# Minibinder mutations against the C-glycoside deglycosidase beta subunit

The target is the C-glycoside deglycosidase beta subunit from Eubacterium cellulosolvens.

Target sequence: MEKQVIQSVGFRNIKNGNGEITGFQFKVKLPYYRGVFLSQIRPGTLFVDGQKIEKDQITWTINGEEYTNQEMRGDFKTHWATTKPAVLKVKMPGGLAQGYHDLKYGFCFTSSYMPPIIQDGLDPDKESMVYMPEFGHHVNERRLLIV

Starting binder sequence: SKVAEIQKEYLLDLRQDVKDLIKNSKREPKEEVIILAEELIRKLQVFPKQVNPKLRRIAIMNIRILKKFLKRVKATQ

Every structure and every effect on binding described here is computed, not measured.

## Glu39Phe

Q: Glu39, on binder helix 2, forms a salt bridge with target Arg12 and a hydrogen bond to the backbone of target Gly10. In the model, does Glu39Phe tighten or loosen the complex?

A: It loosens the modelled complex, so the starting design remains the template, the best design so far. The variant cannot be placed reliably, but phenylalanine's side chain can make neither polar bond, which may explain the loss.

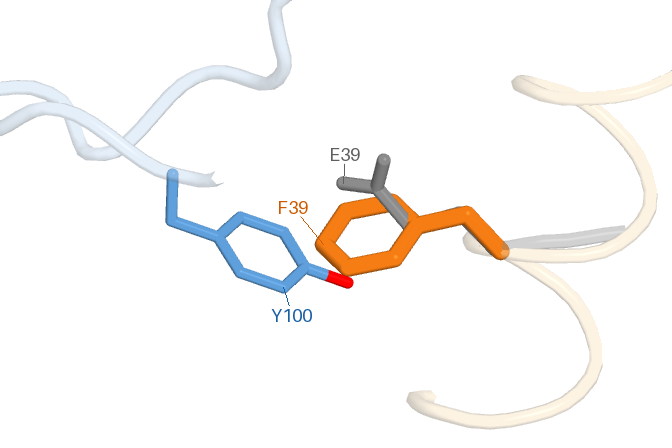
Glu39Phe with target Tyr100, the old binder overlaid on the new pose (old side chain gray, new one orange, target residues blue). Each close-up shows one of several predicted models, with close polar atoms joined by dashes; some don't hold up in repeat predictions, and the text doesn't count them.

## Asp17Gln

Q: Asp17, on binder helix 1, hydrogen-bonds to target Ser8. Is Asp17Gln harmful or helpful?

A: Very harmful, according to the prediction, and Asp17 stays. No trustworthy binding pose emerges, so it is only an inference that this site prefers a short, acidic side chain to a longer, neutral one.

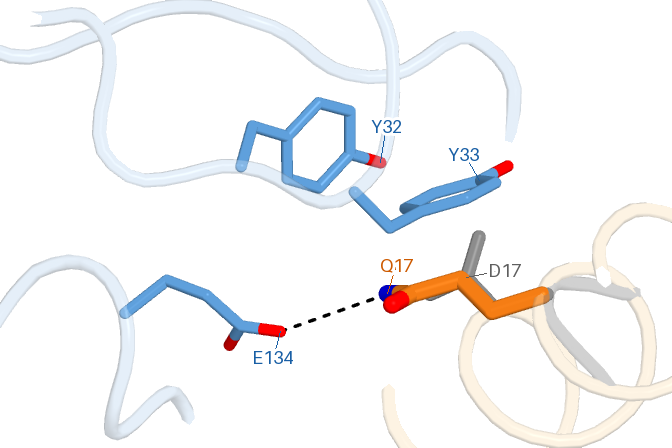
Asp17Gln with target Tyr32, Tyr33 and Glu134, the old binder overlaid on the new pose.

## Tyr10Gln

Q: Tyr10, on binder helix 1, rests against target Tyr100, Leu144 and Leu145 and hydrogen-bonds to the Leu145 backbone. What does Tyr10Gln do to target engagement?

A: Predicted engagement hardly changes, and the template keeps Tyr10. Gln10 gives up the leucines but touches and hydrogen-bonds to target Tyr100. Binder Val46 loses target Leu145, while binder Asp13 gains a salt bridge with target Lys3 and nears the like-charged Glu2. Gains and losses may cancel.

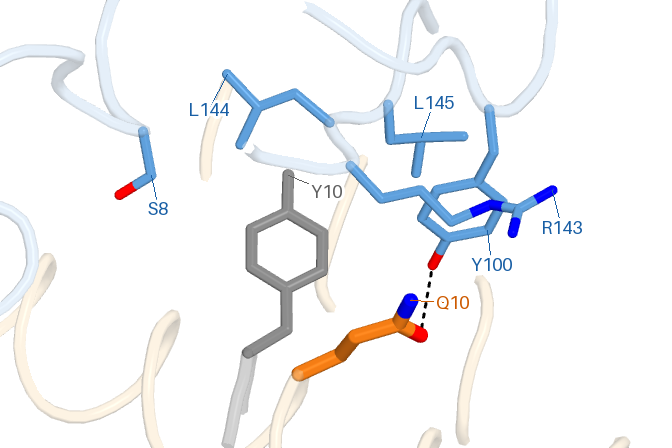
Tyr10Gln with target Ser8, Tyr100, Arg143, Leu144 and Leu145.

## Tyr10Asp

Q: Tyr10Asp replaces the same binder ring, beside target Tyr100, Leu144 and Leu145, with an acid. Should I worry about binding?

A: Yes, binding is predicted to worsen, and the template stands. The new contacts are uncertain. Aspartate is shorter than glutamine and charged, so it probably suits this largely nonpolar patch less well.

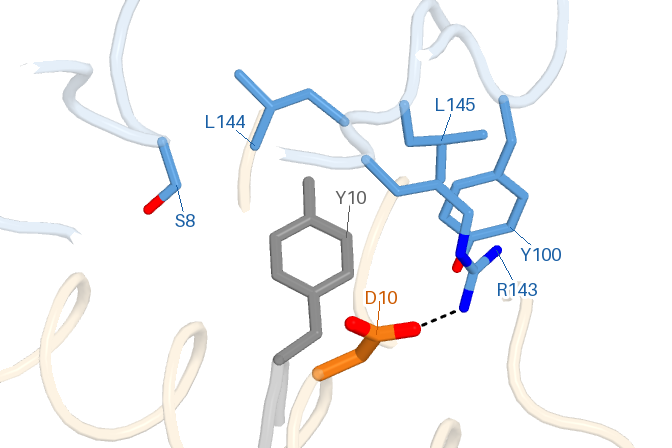
Tyr10Asp with target Ser8, Tyr100, Arg143, Leu144 and Leu145.

## Leu40Ile

Q: Leu40, on binder helix 2, sits against target Val9. Should I expect Leu40Ile to boost binding?

A: Yes, a boost is predicted, and this variant becomes the template. Ile40 also touches Val9, so the contacts alone do not explain the gain. Branching nearer the backbone may fit the valine more snugly.

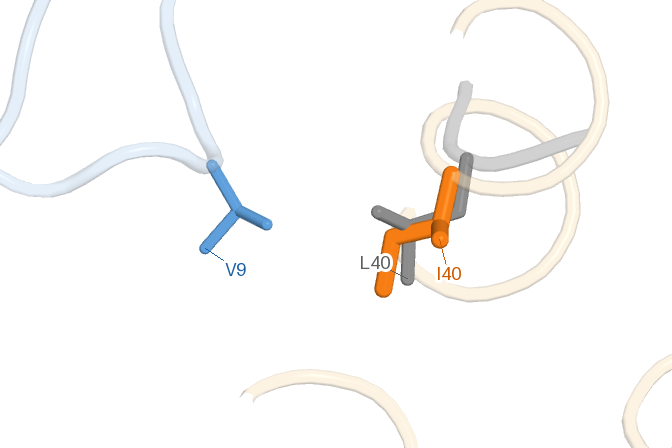
Leu40Ile with target Val9.

## Tyr10Trp and Glu39Ser

Q: Binder Tyr10 now touches target Ser8 as well as Tyr100, Leu144 and Leu145, and binder Glu39 holds target Gly10 and Arg12. Do Tyr10Trp and Glu39Ser together tighten or loosen the modelled complex?

A: They loosen it in the model, and neither is kept. The binder's placement is unreliable. Tryptophan may be too bulky, or the short, neutral serine may let go of Arg12, but the effects cannot be separated.

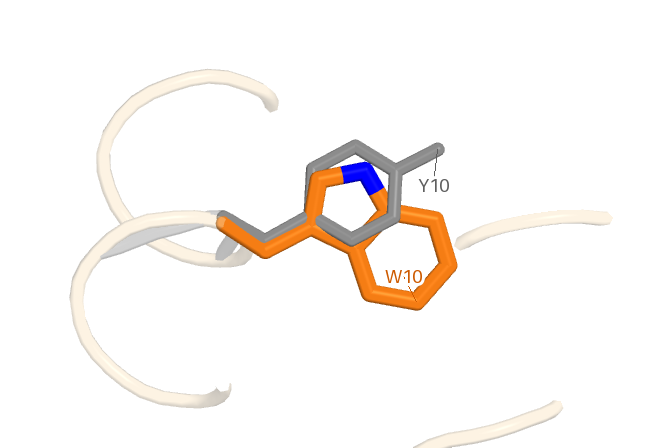
Tyr10Trp, the old binder overlaid on the new pose, with no target residue near enough to draw.

## Gln7Arg and Leu36Asp

Q: Gln7, on binder helix 1, has no lasting target contact, and Leu36, on helix 2, only grazes target Arg12 and Lys27. Is combining Gln7Arg with Leu36Asp harmful or helpful?

A: Very helpful in the prediction, and both join the template. Asp36 forms salt bridges with target Arg12 and Lys27 and lies against Val9, while Arg7 just brushes target Tyr100. Binder Glu39 adds a hydrogen bond to the target's Phe11 backbone. An acid beside positive charges is the likelier source of the gain, though neither mutation is tested alone.

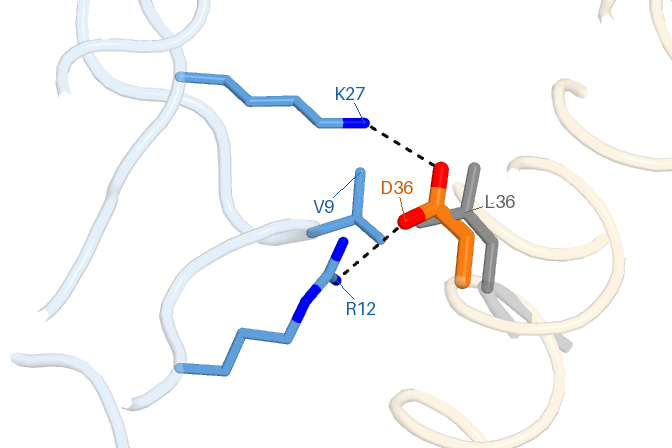
Leu36Asp with target Val9, Arg12 and Lys27.

## Val3Glu and Ile60Lys

Q: Neither Val3, on binder helix 1, nor Ile60, on helix 3, consistently reaches the target. How do Val3Glu and Ile60Lys affect engagement?

A: Predicted engagement stays about the same, so neither is carried forward. Glu3 forms a salt bridge with target Arg143, while Lys60 finds no partner. Binder Arg7 settles against target Tyr100, and binder Arg42 and Lys43 hydrogen-bond to the target backbone at Val147 and Leu145, respectively. Competition from water may leave these polar bonds worth little.

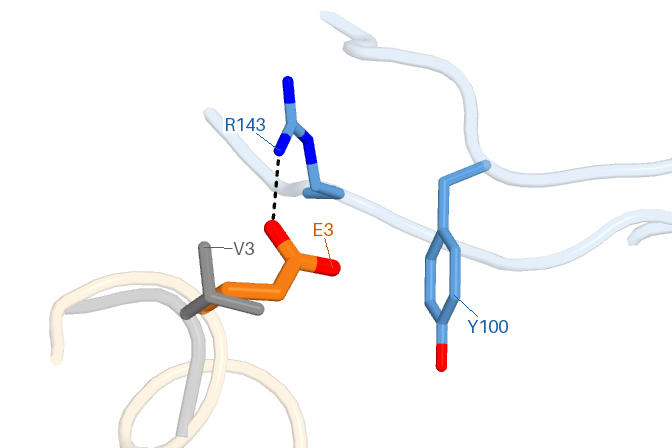
Val3Glu with target Tyr100 and Arg143.

## Arg27Lys and Pro48Lys

Q: Binder Arg27, on helix 1, and Pro48, on helix 2, make no regular target contact. Should I worry that Arg27Lys with Pro48Lys might wreck binding?

A: No, the pair is predicted to enhance it and enters the template. Neither lysine engages the target, but binder Phe47 now meets target Tyr100 and Leu145, and binder Asp13 takes over from Asp17 in bonding to target Ser8. Removing proline may let helix 2 seat Phe47 better, although neither mutation can be credited alone.

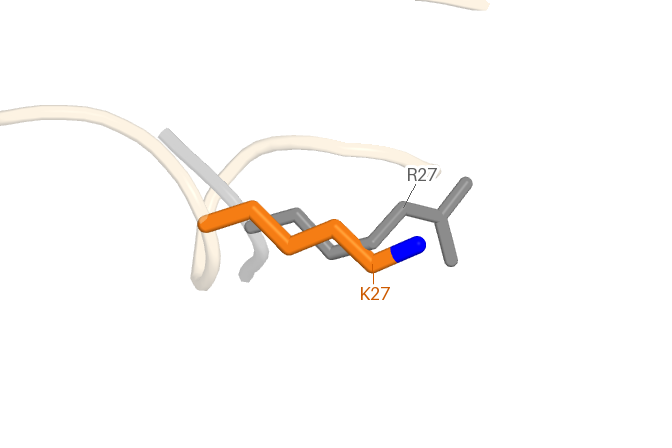
Binder Arg27Lys, with no target residue near enough to draw.

## Arg56Lys

Q: Arg56, on binder helix 3, has no persistent partner on the target. Should I expect Arg56Lys to boost binding?

A: No, expect essentially no change, and Arg56 stays. Lys56 has no partner either, and the swap preserves the charge, which probably explains the tolerance. Binder Tyr10 loses contact with target Tyr100 at no evident cost.

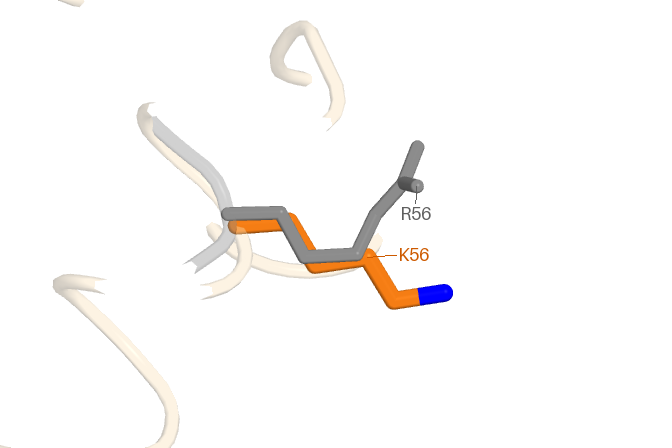
Arg56Lys, with no target residue near enough to draw.

## Asp17Tyr

Q: In the current template, binder Asp17 lies against target Val9. Does Asp17Tyr tighten or loosen the complex?

A: It loosens the modelled complex and is dropped. Tyr17 keeps Val9 and hydrogen-bonds to target Lys27, and binder Asp20 bonds to the target's Met1 backbone. However, binder Asp13 loses target Ser8 and approaches the like-charged Glu2, while binder Lys43 loses its bond to the target's Phe11 backbone. As with glutamine, a larger residue here may disturb its surroundings.

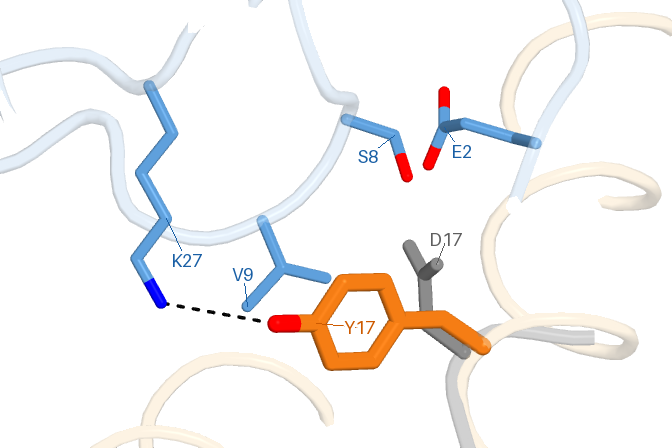
Asp17Tyr with target Glu2, Ser8, Val9 and Lys27.

## Ile6Glu

Q: Ile6, on binder helix 1, makes only glancing contact with target Arg143. Is Ile6Glu harmful or helpful?

A: Helpful, the model suggests, and the template takes it on. Glu6 still only skims Arg143, so no new contact explains the gain. Longer-range attraction between the acid and the arginine may contribute.

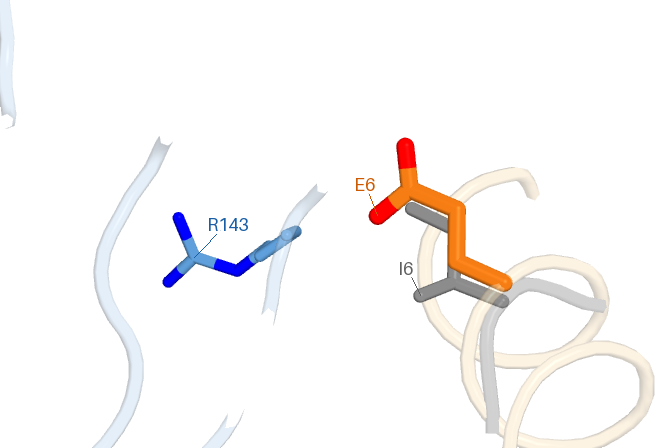
Ile6Glu with target Arg143.

## Glu39Val

Q: Binder Glu39 rests on target Gly10, bonds to its backbone and pairs with target Arg12. What is the consequence of Glu39Val for engagement?

A: Weaker engagement is predicted, so Glu39 stays. Val39 touches Arg12 but makes neither polar bond. Binder Asp36 also loses its Arg12 salt bridge, and binder Asp13 and Leu14 lose target Ser8. Binder Arg7 gains packing and a hydrogen bond with target Tyr100 but nears the positive Arg143. Poorer charge pairing around Arg12 plausibly contributes.

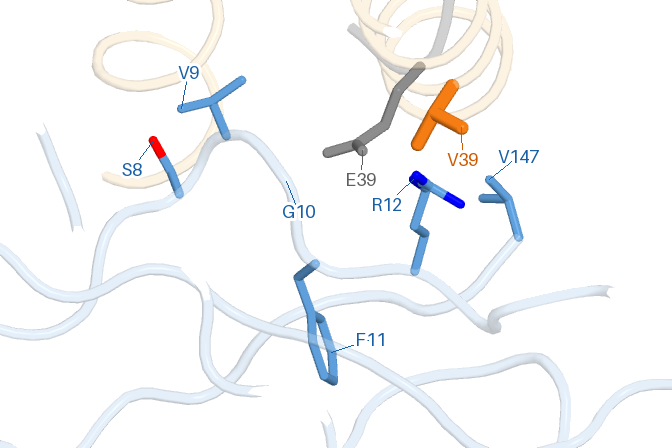
Glu39Val with target Ser8, Val9, Gly10, Phe11, Arg12 and Val147.

## Asp20Gly and Val46Ser

Q: Asp20, on binder helix 1, has no stable target contact, while Val46, on helix 2, leans on target Leu145. Should I worry about Asp20Gly with Val46Ser?

A: Yes, binding is predicted to worsen, and both are discarded. Ser46 scarcely reaches Leu145. New contacts from binder Glu9 to target Gln4, and from binder Glu39 to target Val9 and Phe11, do not make up the difference. Lost nonpolar packing, a helix made floppier by glycine, or both could be responsible.

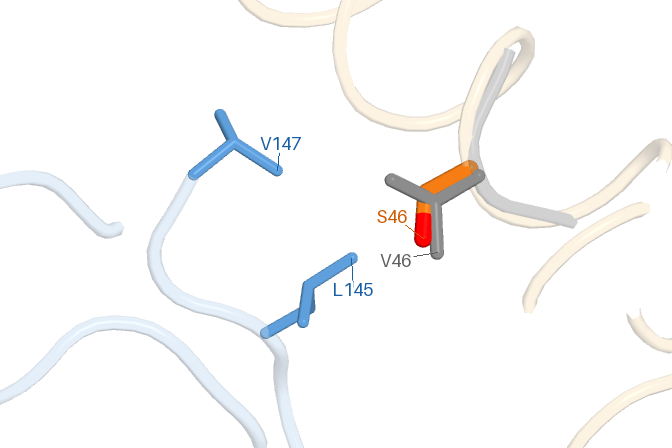
Val46Ser with target Leu145 and Val147.

## Asp36Glu

Q: Binder Asp36 touches target Val9 and forms salt bridges with target Arg12 and Lys27. Should I expect Asp36Glu to boost binding?

A: No, expect about the same binding, and Asp36 stays. Glu36 retains target Val9 and Lys27 but not the Arg12 bridge. Negative charge here seems to matter more than exact length.

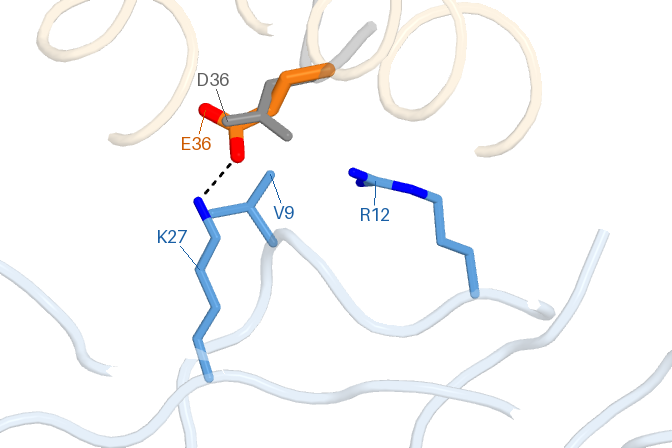
Asp36Glu with target Val9, Arg12 and Lys27.

## Glu39Val and Lys43Ile

Q: Binder Glu39 holds target Gly10 and Arg12. One helical turn away, Lys43 lies along target Leu145 and Val147 and bonds to the Phe11 backbone. Do Glu39Val and Lys43Ile together tighten or loosen the complex?

A: Neither; the modelled complex is about as stable, and the template stands. Val39 only brushes target Phe11, Arg12 and Val147, while Ile43 keeps Leu145 and Val147. Binder Asp36 loses its bridge to target Arg12, and binder Phe47 loses target Tyr100. Binder Asp17 replaces Asp13 at target Ser8, and binder Glu9 and Arg42 gain hydrogen bonds to target Gln4 and Val147, respectively. Since Glu39Val alone is predicted to hurt, Lys43Ile appears to compensate, perhaps by suiting its nonpolar neighbors.

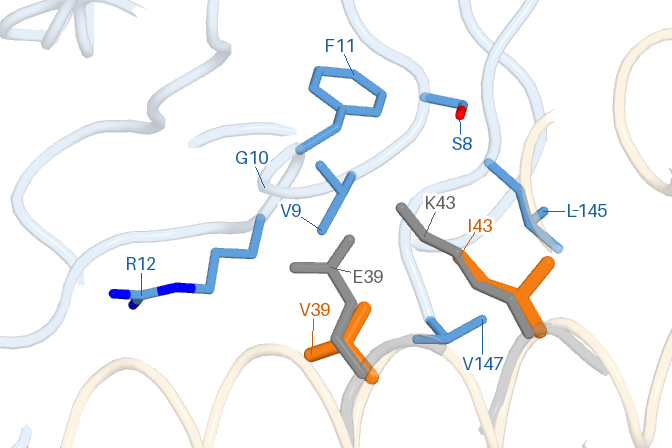
Glu39Val and Lys43Ile with target Ser8, Val9, Gly10, Phe11, Arg12, Leu145 and Val147.

## The final design and what the target favors

The best design is the Ile6Glu variant, which also carries Gln7Arg, Arg27Lys, Leu36Asp, Leu40Ile and Pro48Lys. It is predicted to bind far better than the start, and its interface is modelled with confidence.

Final binder sequence: SKVAEERKEYLLDLRQDVKDLIKNSKKEPKEEVIIDAEEIIRKLQVFKKQVNPKLRRIAIMNIRILKKFLKRVKATQ

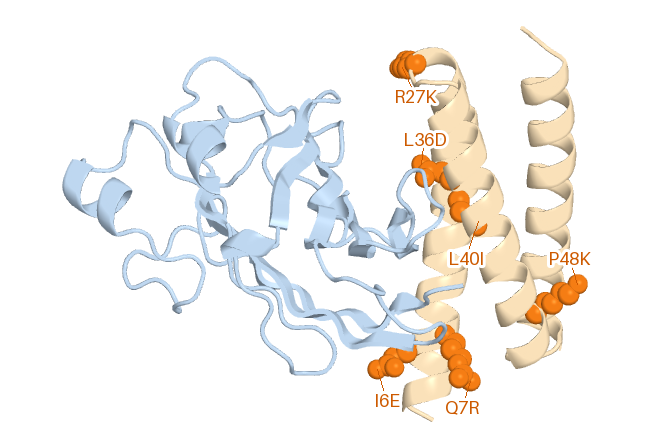
The whole final complex, with the target pale blue, the binder pale orange and side chains that differ from the start as orange spheres.

The predictions favor acids on binder helix 2 facing target Arg12 and Lys27: aspartate or glutamate at 36, and glutamate at 39, which also bonds to the target backbone. The same helix supplies nonpolar packing, with isoleucine preferred to leucine at 40 against target Val9, Val46 against target Leu145, and Phe47 against target Tyr100. Position 43 covers target Leu145 and Val147, whether as lysine or, alongside Val39, as isoleucine.

On binder helix 1, they favor a small aspartate at 17 and glutamate at 6, near target Arg143, while Asp13 links target Ser8 and Arg142. Tyrosine at 10 covers target Tyr100, Leu144 and Leu145, though glutamine is tolerated.

The predictions argue against larger residues at 17, aspartate at 10, glycine at 20 combined with serine at 46, and removing the acid at 39 without a compensating mutation.